User: I have two sequences to start from, a target and a minibinder meant to sit on it. The target is the Panacea domain-containing protein from Xanthomonas phaseoli, or perhaps one domain of it.
Target: MSFNQVKTAQVASWLLFRSGKSMEILKLMKLLYLVDRAALAKYGFSVTGDKMVSMPHGPVLSQTLDLMNGAGASVHDGWDSKIMDRAGRRIALRDGVSVDRESLDEISDAELDLMESVFREYGEKSSWDLREYTHNHCSEWQDPCGSSVPIAYESIFKAFGRENELAASLASHLRADDRIDRVFLEL
Starting binder: MRRKRISKKLLAEIIVFVVDMLDIQDPYDIGGFYLSEDEQRKLQEIADNVDNINRKELKTLLKIFQRFKASSGGSKNLQRIIDFFAKQVEEMED

The predicted pose of the binder on its target:
């Protein structure tokens, strides 16, 4: 799947709004990772389309991390329009950003239900608890020994008990979706 | 203003991609999406004769795929494919 920055900004805006419009950046990253992980497990698709990587502090979303650090490309209605620059270890929703259903137009009802479920389970946990959780209960995470290691789609599907053949088929379709992008670009 | 015409090969390629996705998702109950036996039969008939798909068959595929997208969400390509199939249905008009 390819990264959808506008959709990612809407998911992040919703999570921030539910947490009083700000949180620790580590916590936001772990909640976004857990949203994508749960979506892959439940729907066979991620929400953000981001690349998942194992880092020393646990799994992260690669392009979203760049956005949180001010290194991402500017996109219309994207991250910069919704999310303030990080302030030390915290990140916040811009004043006046709406998260009503009409404003979340990149997010399906099914994805919103999934986000609600993820927030209910994890949203009150500390950033430290979420780091420990992802180290202990996300079996797709591998110690990168000081750098980063990509997390394959198959590793997520297998972490949820999918047989090897199903995990490979689902991953193949996520990679085929990238090729469909090129088909529509040539139209 | 001219519409861009889509080759039969391109249409068939996208139909195969969609049918394969629906077949993978259904047998494993991913996201609660599943196909009735009638829908499975219709999808198999479409896959067996993809190069000669008729308007009624493409409408059927479009409806099933819209239900799939509503049940999960997914990538930008899901809506692009829906819009593409809807335009192809209009062009057939038979």
């Amino acid at each position: 799947m390819s990264f959808n920055q506008v959709k990612t900004a809407q998911v992040a805006s919703w999570l921030l709004f539910r947490s009083g419009k700000s949180m620790e950046i580590l916590k936001l990253m772990k909640l976004l990772y857990l949203v994508d992980r749960a979506a892959l497990a439940k729907y066979g698709f991620s929400v953000t389309g981001d690349k998942m990587v194992s880092m020393p502090h646990g799994p992260v979303l690669s392009q979203t991390l760049d956005l949180m650090n001010g290194a991402g490309a500017s996109v219309h209605d994207g991250w910069d329009s919704k999310i303030m620059d990080r302030a030390g270890r915290r990140i916040a929703l811009r004043d006046g950003v709406s998260v009503d259903r009409e404003s979340l137009d990149e997010i399906s009802d099914a994805e919103l239900d999934l986000m609600e479920s993820v927030f209910r389970e994890y949203g009150e946990k500390s950033s430290w608890d979420l780091r420990e959780y992802t180290h202990n209960h996300c079996s797709e995470w591998q110690d990168p020994c000081g750098s980063s290691v990509p997390i394959a789609y198959e590793s997520i599907f297998k972490a949820f008990g999918r047989e090897n053949e199903l995990a490979a088929s689902l991953a193949s379709h996520l990679r085929a979706d990238d090729r469909i992008d090129r088909v529509f670009l040539e139209l | 203003m001219r519409r861009k015409r889509i080759s039969k090969k391109l249409l068939a390629e996208i139909i195969v991609f969609v049918v394969d996705m629906l077949d993978i998702q259904d047998p494993y109950d991913i996201g609660g999406f599943y196909l009735s036996e009638d829908e499975q039969r219709k999808l198999q008939e479409i896959a067996d004769n993809v190069d000669n798909i008729n308007r009624k068959e493409l409408k059927t595929l479009l409806k099933i795929f819209q239900r799939f997208k509503a049940s999960s969400g997914g990538s930008k390509n899901l809506q692009r494919i829906i819009d593409f199939f809807a335009k192809q249905v209009e062009e057939m008009e038979d």
What does the site look like?

Model: On the target, it is a greasy helical surface edged with charge. L166, L170, I180, V183, F184 and L187 supply the nonpolar part, H173 sits among them, and D177 and D181 add negative charge. Nearby lie M1, K7, Y43, F45 and E111. The binder lays helix 1 along this surface, with F17, M21 and I24 near H173 and Y28 on L166. Its helix 4 brings R80 to D181, and I81 and F84 to F184. The loop between helices 3 and 4 holds G74, whose backbone hydrogen-bonds to K7 and E111, and S75, which touches M1 and hydrogen-bonds to D177. Nothing here has been tested at the bench: the structures and the effects on binding are all model predictions.

User: Take the first mutant, L10A, I24L and Q25K, all in helix 1. L10 touches target V183 and L187, I24 lies on S169, L170 and H173, and Q25 hydrogen-bonds to the backbone of Y43. What happens?

Model: It is a better predicted binder than the start, so all three edits carry forward into the new parent. A10 keeps only L187, and L24 keeps all of I24's contacts. K25 holds the Y43 bond and adds L170, perhaps because its longer chain reaches further. The edits come together, so none can be credited alone.

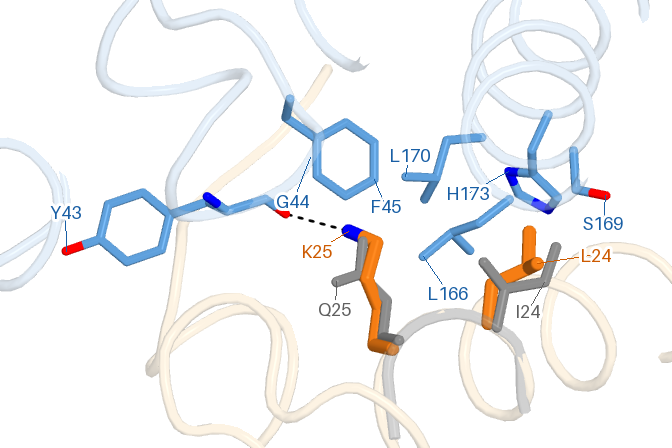
I24L and Q25K near target Y43, L170 and H173, with the old side chains gray, the new ones orange and the target blue. Each close-up shows one of several predicted models, with close polar atoms joined by dashes; a bond that most other predictions lack is treated as absent in the text.

User: Next, G74S in the loop and I81R in helix 4. In the parent, G74's backbone bonds to K7 and I81 rests on F184.

Model: This mutant ranks far lower, and the parent stays. The model finds no placement it trusts, so there are no new contacts to read. One inference is that charged R81 is a poor swap for a greasy side chain beside F184, but G74S changes too.

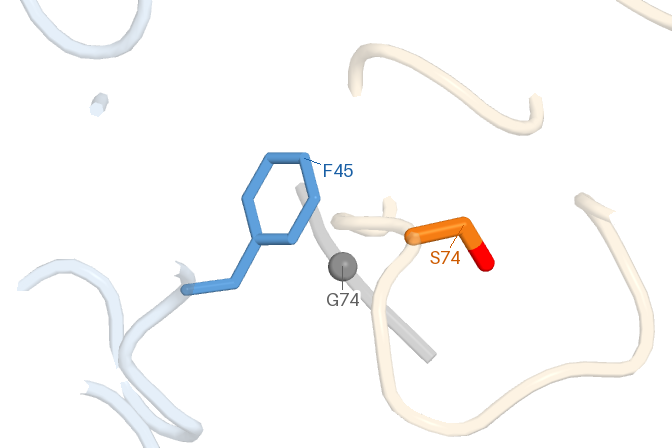
G74S laid onto the earlier design's pose, near target F45.

User: What about E13D, L24F and R80Y? E13 only grazes V183, L24 covers S169, L170 and H173, and R80 pairs with D181 while lying against F184.

Model: The score puts it far below the parent, which is kept. Again no reliable pose emerges. Y80 has no positive charge to offer D181, which may be part of the trouble; the three edits can't be separated.

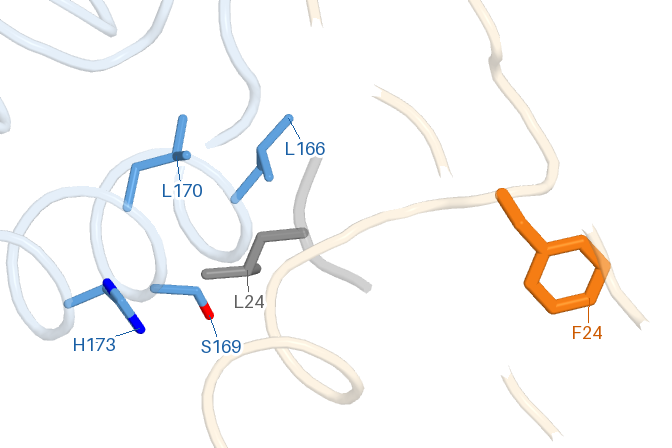
L24F laid onto the earlier design's pose, near target L166, S169, L170 and H173.

User: Then G74S with S75L, neighbours in the loop. G74 has its backbone bond to K7, and S75 touches M1 and hydrogen-bonds to D177.

Model: Predicted binding is greatly diminished, and the parent is unchanged. S74 actually gains hydrogen bonds, reaching K7 and E111 through both backbone and side chain. L75 touches M1, F45 and D177 but, being nonpolar, cannot keep the side-chain bond to D177, a likely cost. Contacts also slip elsewhere: L24 leaves L170 and Y28 leaves L166.

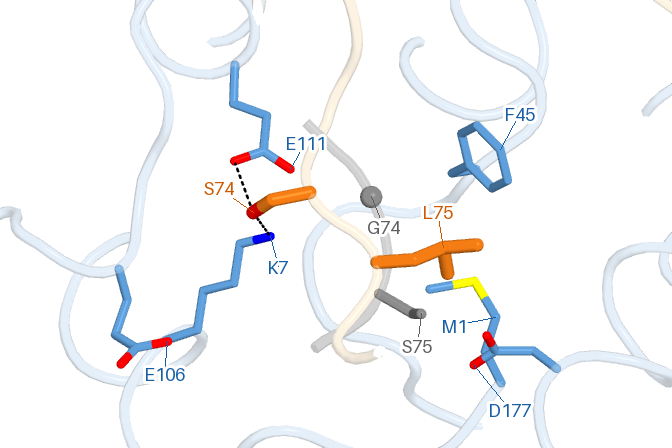
G74S and S75L near target M1, K7, F45, E111 and D177.

User: Does S75L look different beside D51Q? D51 is in a loop and has no steady contact with the target.

Model: No, this mutant is also far inferior by the score, and the parent holds. Q51 still touches nothing, while L75 again meets M1, F45 and D177 without the hydrogen bond. Suspicion therefore leans towards S75L, and losing that polar link is the simplest inference. G74's bond to K7 and L78's contact with F45 disappear as well.

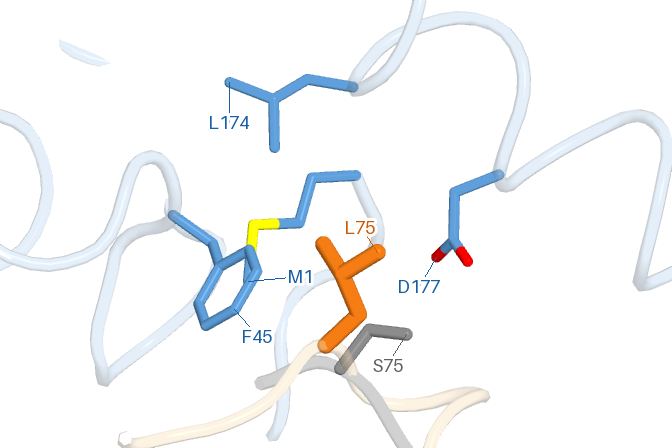
S75L near target M1, F45, L174 and D177.

User: Back to helix 1: K25M and P27E. K25 bonds to the Y43 backbone and touches L170, while P27 touches nothing steadily.

Model: This one is a far better predicted binder, so M25 and E27 join A10 and L24 in the new parent. M25 gives up the Y43 bond and lies on H173 instead; E27 still has no steady contact. The contact list is, if anything, shorter, so it doesn't explain the size of the gain. Uncharged M25 may suit this largely nonpolar stretch, but P27E's share is unknown.

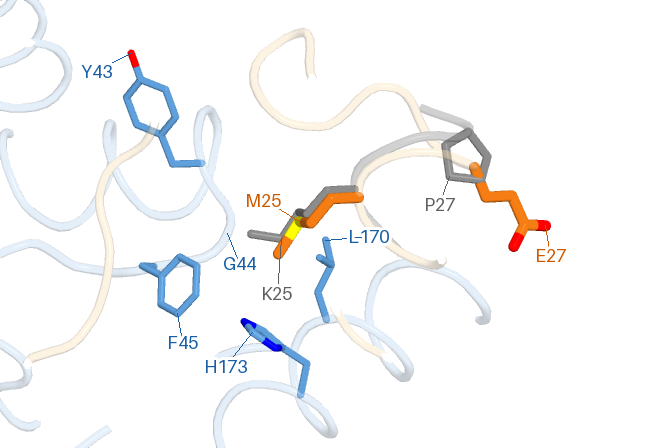
K25M and P27E near target Y43, F45, L170 and H173.

User: On that parent, try G74S, N77D and Q88E. G74's backbone bonds to K7 and E111, N77 hydrogen-bonds to D177 and D181 and touches I180, and Q88 is free of the target.

Model: Binding is predicted to drop sharply, and the parent remains. D77 puts a negative charge close to D177 and D181, so repulsion is a reasonable inference. S74 now only brushes K7, S108 and E111, S75 loses its bond to D177, and E88 stays clear of the target.

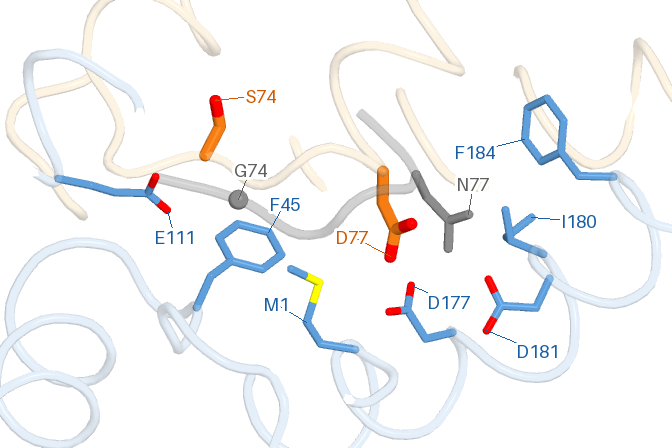
N77D and G74S near target E111, D177, I180 and D181.

User: And M25K with G74S? M25 lies on H173, and G74 has the same two backbone bonds.

Model: It ranks far below the parent, which stands. K25 recovers the Y43 backbone bond but leaves H173, and S74 bonds to K7 and E111 through backbone and side chain alike. More hydrogen bonds, then, don't bring a better prediction. L24 loses H173, S75 loses M1 and L78 loses F45, perhaps because even a small side chain at 74 crowds the loop.

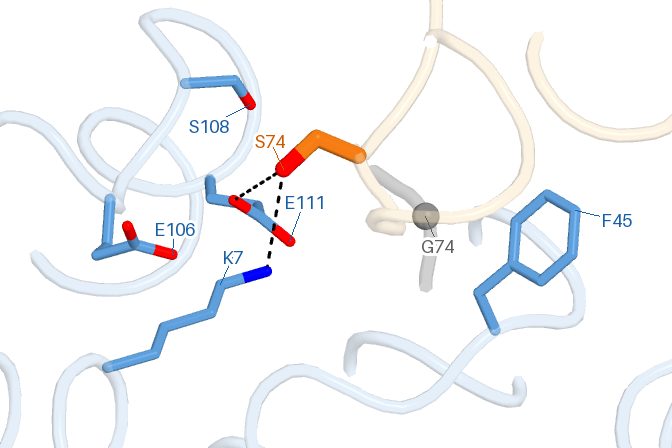
G74S near target K7, F45, S108 and E111.

User: Now Y28I, G74S and I81R together. Y28 touches L166, G74 bonds to K7 and E111, and I81 sits on F184.

Model: The mutant is much the poorer predicted binder, so nothing is carried over. The whole binder shifts. I28 meets R162 and L170, S74's backbone bonds to S108 instead, and R81 forms salt bridges with D177 and D181 while still touching F184. Those attractive charges evidently don't make up for the rest: G31's backbone bond to K42 and F68's contact with F45 are gone. The contacts don't say which edit moves the pose.

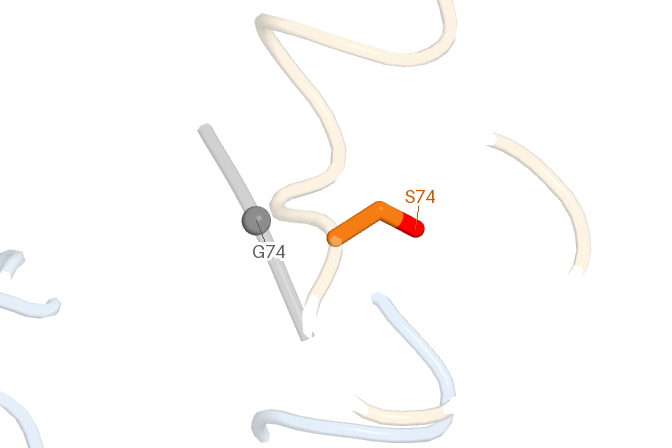
G74S with the parent laid onto the mutant's pose, where no target residue is close enough to be drawn.

User: How about K8A and S75L? K8 has no steady contact, and S75 touches M1 and F45 and bonds to D177.

Model: By the score it is far inferior, and the parent is kept. A8 touches nothing either. L75 keeps M1 and F45 but not the D177 bond, which a nonpolar side chain can't make, and that is again the likeliest cost. L24 and M25 both lose H173.

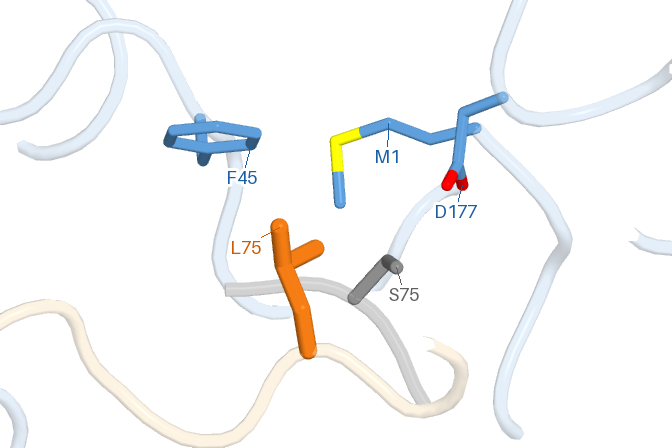
S75L near target M1, F45 and D177.

User: And S75L with M21H? M21 lies between F45 and H173.

Model: A large predicted loss, with the parent unchanged. H21 hydrogen-bonds to H173 but gives up F45, and L75 touches F45 alone. F68 leaves F45 too. Histidine is more polar than methionine, so it may suit the greasy side of this spot less well, though S75L clouds the reading.

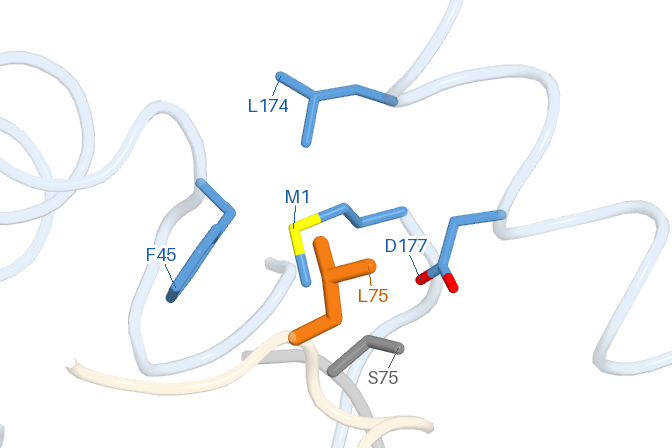
S75L near target M1, F45, L174 and D177.

User: I30V and I81R next. I30, in the loop after helix 1, touches Y43 and L170; I81 touches F184.

Model: This mutant ranks far lower and is dropped. The model reaches no dependable pose, so the contacts can't explain the result. A charged residue replacing I81 is the more drastic change, but that is only an inference.

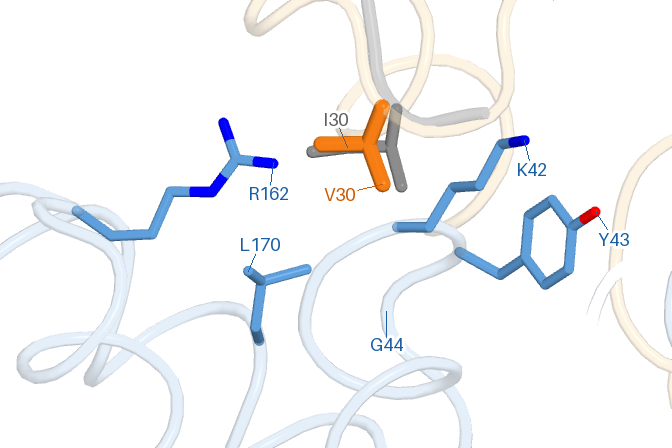
I30V near target K42, Y43, R162 and L170.

User: What if L24 becomes alanine and S75 glutamine? L24 covers S169, L170 and H173, and S75 has M1, F45 and its D177 bond.

Model: L24A with S75Q is predicted to diminish binding greatly, so the parent stays. A24 barely reaches S169 and H173, as expected of so small a side chain. Q75 keeps M1 and F45 and finds new hydrogen bonds, to E111 and the backbone of S46, but loses D177. Either edit could be responsible.

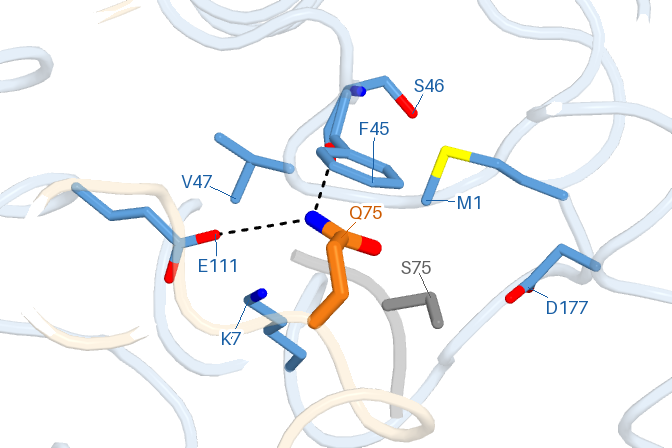
S75Q near target M1, F45, S46, E111 and D177.

User: Then E13M, D51Q and I81R. E13 touches V183, D51 touches nothing, and I81 is on F184.

Model: It is far poorer by prediction, and the parent holds. M13 adds I180 to V183, and R81 bridges to D177 and D181 while touching I180 and F184; Q51 remains idle. Yet the pose shifts, with M21 leaving F45 and L24 leaving S169. The local gains look good, so the contacts at the edited sites don't explain the fall.

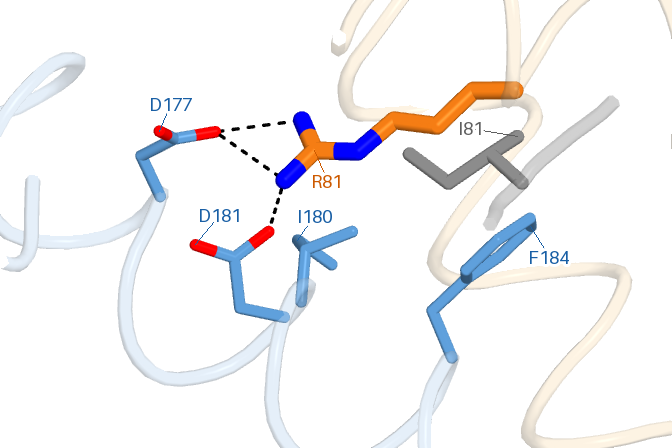
I81R near target D177, I180, D181 and F184.

User: Something milder: G74A and R80K. G74 bonds to K7 and E111 by its backbone, and R80 pairs with D181 and touches F184.

Model: Mild on paper, but it ranks far below the parent, which is retained. A74 and K80 keep every contact their predecessors had. The losses lie elsewhere: L24 and M25 leave H173, and S75 leaves M1. Perhaps there is little room for any side chain at 74, but R80K may contribute.

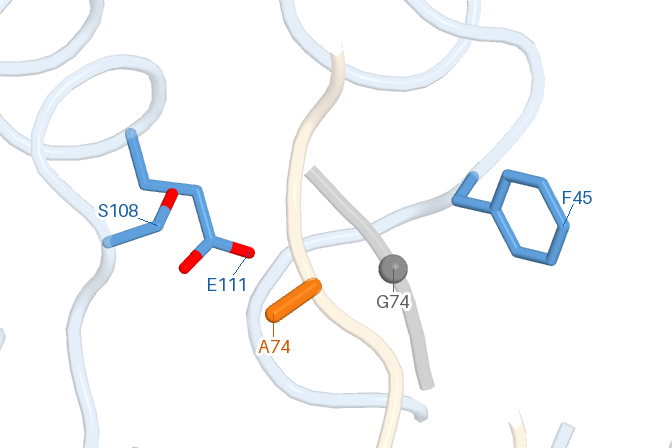
G74A near target F45, S108 and E111.

User: S7Y and F17I, both in helix 1? S7 just grazes L187, while F17 covers A176, D177 and I180.

Model: This is a poorer predicted binder, by a plain margin rather than a huge one, and the parent stays. Y7 settles on L187, but I17 touches only R179 and I180. A smaller side chain without the aromatic ring probably covers less here. M21 also loses F45.

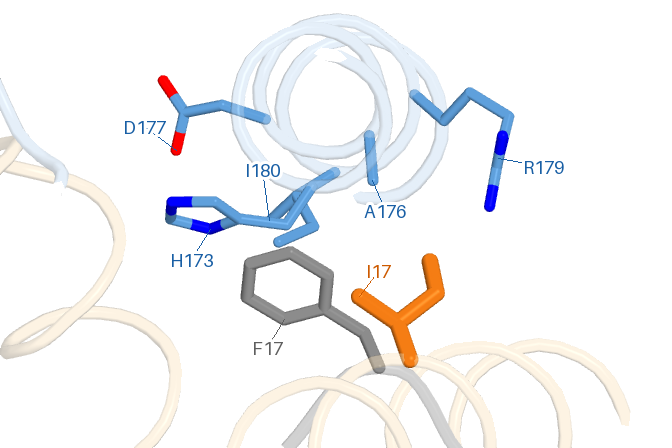
F17I near target H173, A176, D177, R179 and I180.

User: And I14L, I30V and G74S? I14 touches V183 and F184, I30 has Y43 and L170, and G74 its backbone bonds.

Model: Predicted binding falls a long way, and the parent is not replaced. L14 adds I180, S74 keeps both backbone bonds, and V30 keeps Y43 but drops L170, as a shorter side chain might. M25 moves from H173 to L170, and S75 loses M1. No single edit can be blamed.

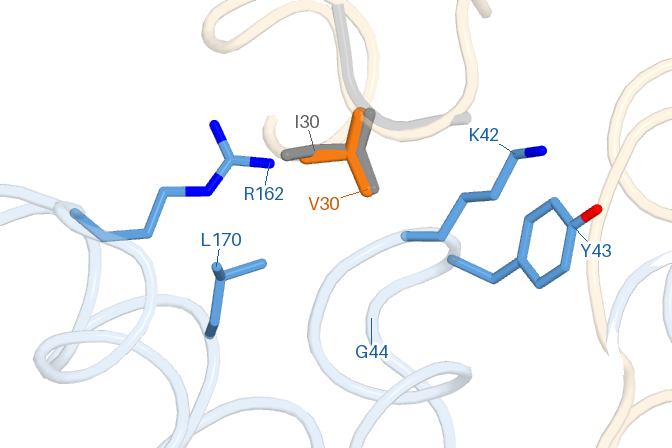
I30V near target K42, Y43, R162 and L170.

User: So which design comes out on top?

Model: The parent carrying L10A, I24L, Q25M and P27E, which is a far better predicted binder than the starting design.
Final binder: MRRKRISKKALAEIIVFVVDMLDLMDEYDIGGFYLSEDEQRKLQEIADNVDNINRKELKTLLKIFQRFKASSGGSKNLQRIIDFFAKQVEEMED

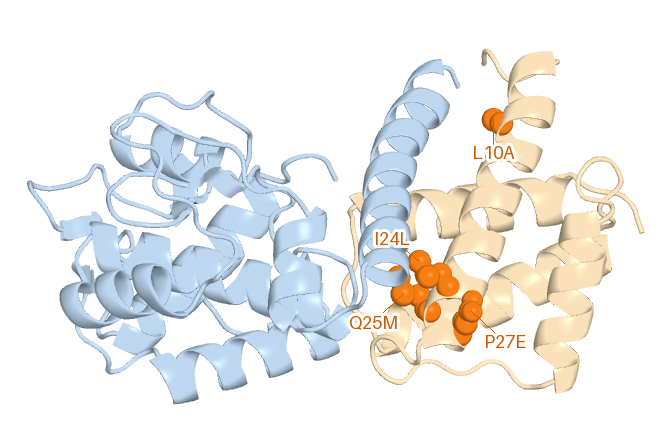
The whole final complex, target pale blue and binder pale orange, with the side chains that differ from the start as orange spheres.

User: What does this target want from a binder?

Model: The predictions favor a helix 1 with nonpolar side chains facing the target: I14 on V183 and F184, aromatic F17 over A176 and I180, M21 between F45 and H173, L24 on S169, L170 and H173, and M25 on H173. Lysine at 25 is acceptable early on, but methionine appears in the stronger design. Alanine is enough at 10, though its own effect is never isolated.

In helix 4, they favor an uncharged hydrogen-bonding residue at 77, positive R80 facing D181, and greasy I81 and F84 on F184. Avoid a negative charge at 77. Avoid arginine at 81 too: every mutant with it ranks far lower, even when it reaches D177 and D181.

In the loop, keep G74 and S75. Every replacement tried at either position comes with a large predicted loss, even where hydrogen bonds survive or increase. Small size at 74 and the bond to D177 at 75 are the likely reasons. Those edits always have company, so this is a strong pattern rather than proof. The broader lesson is that an added contact counts for little if the rest of the interface loosens.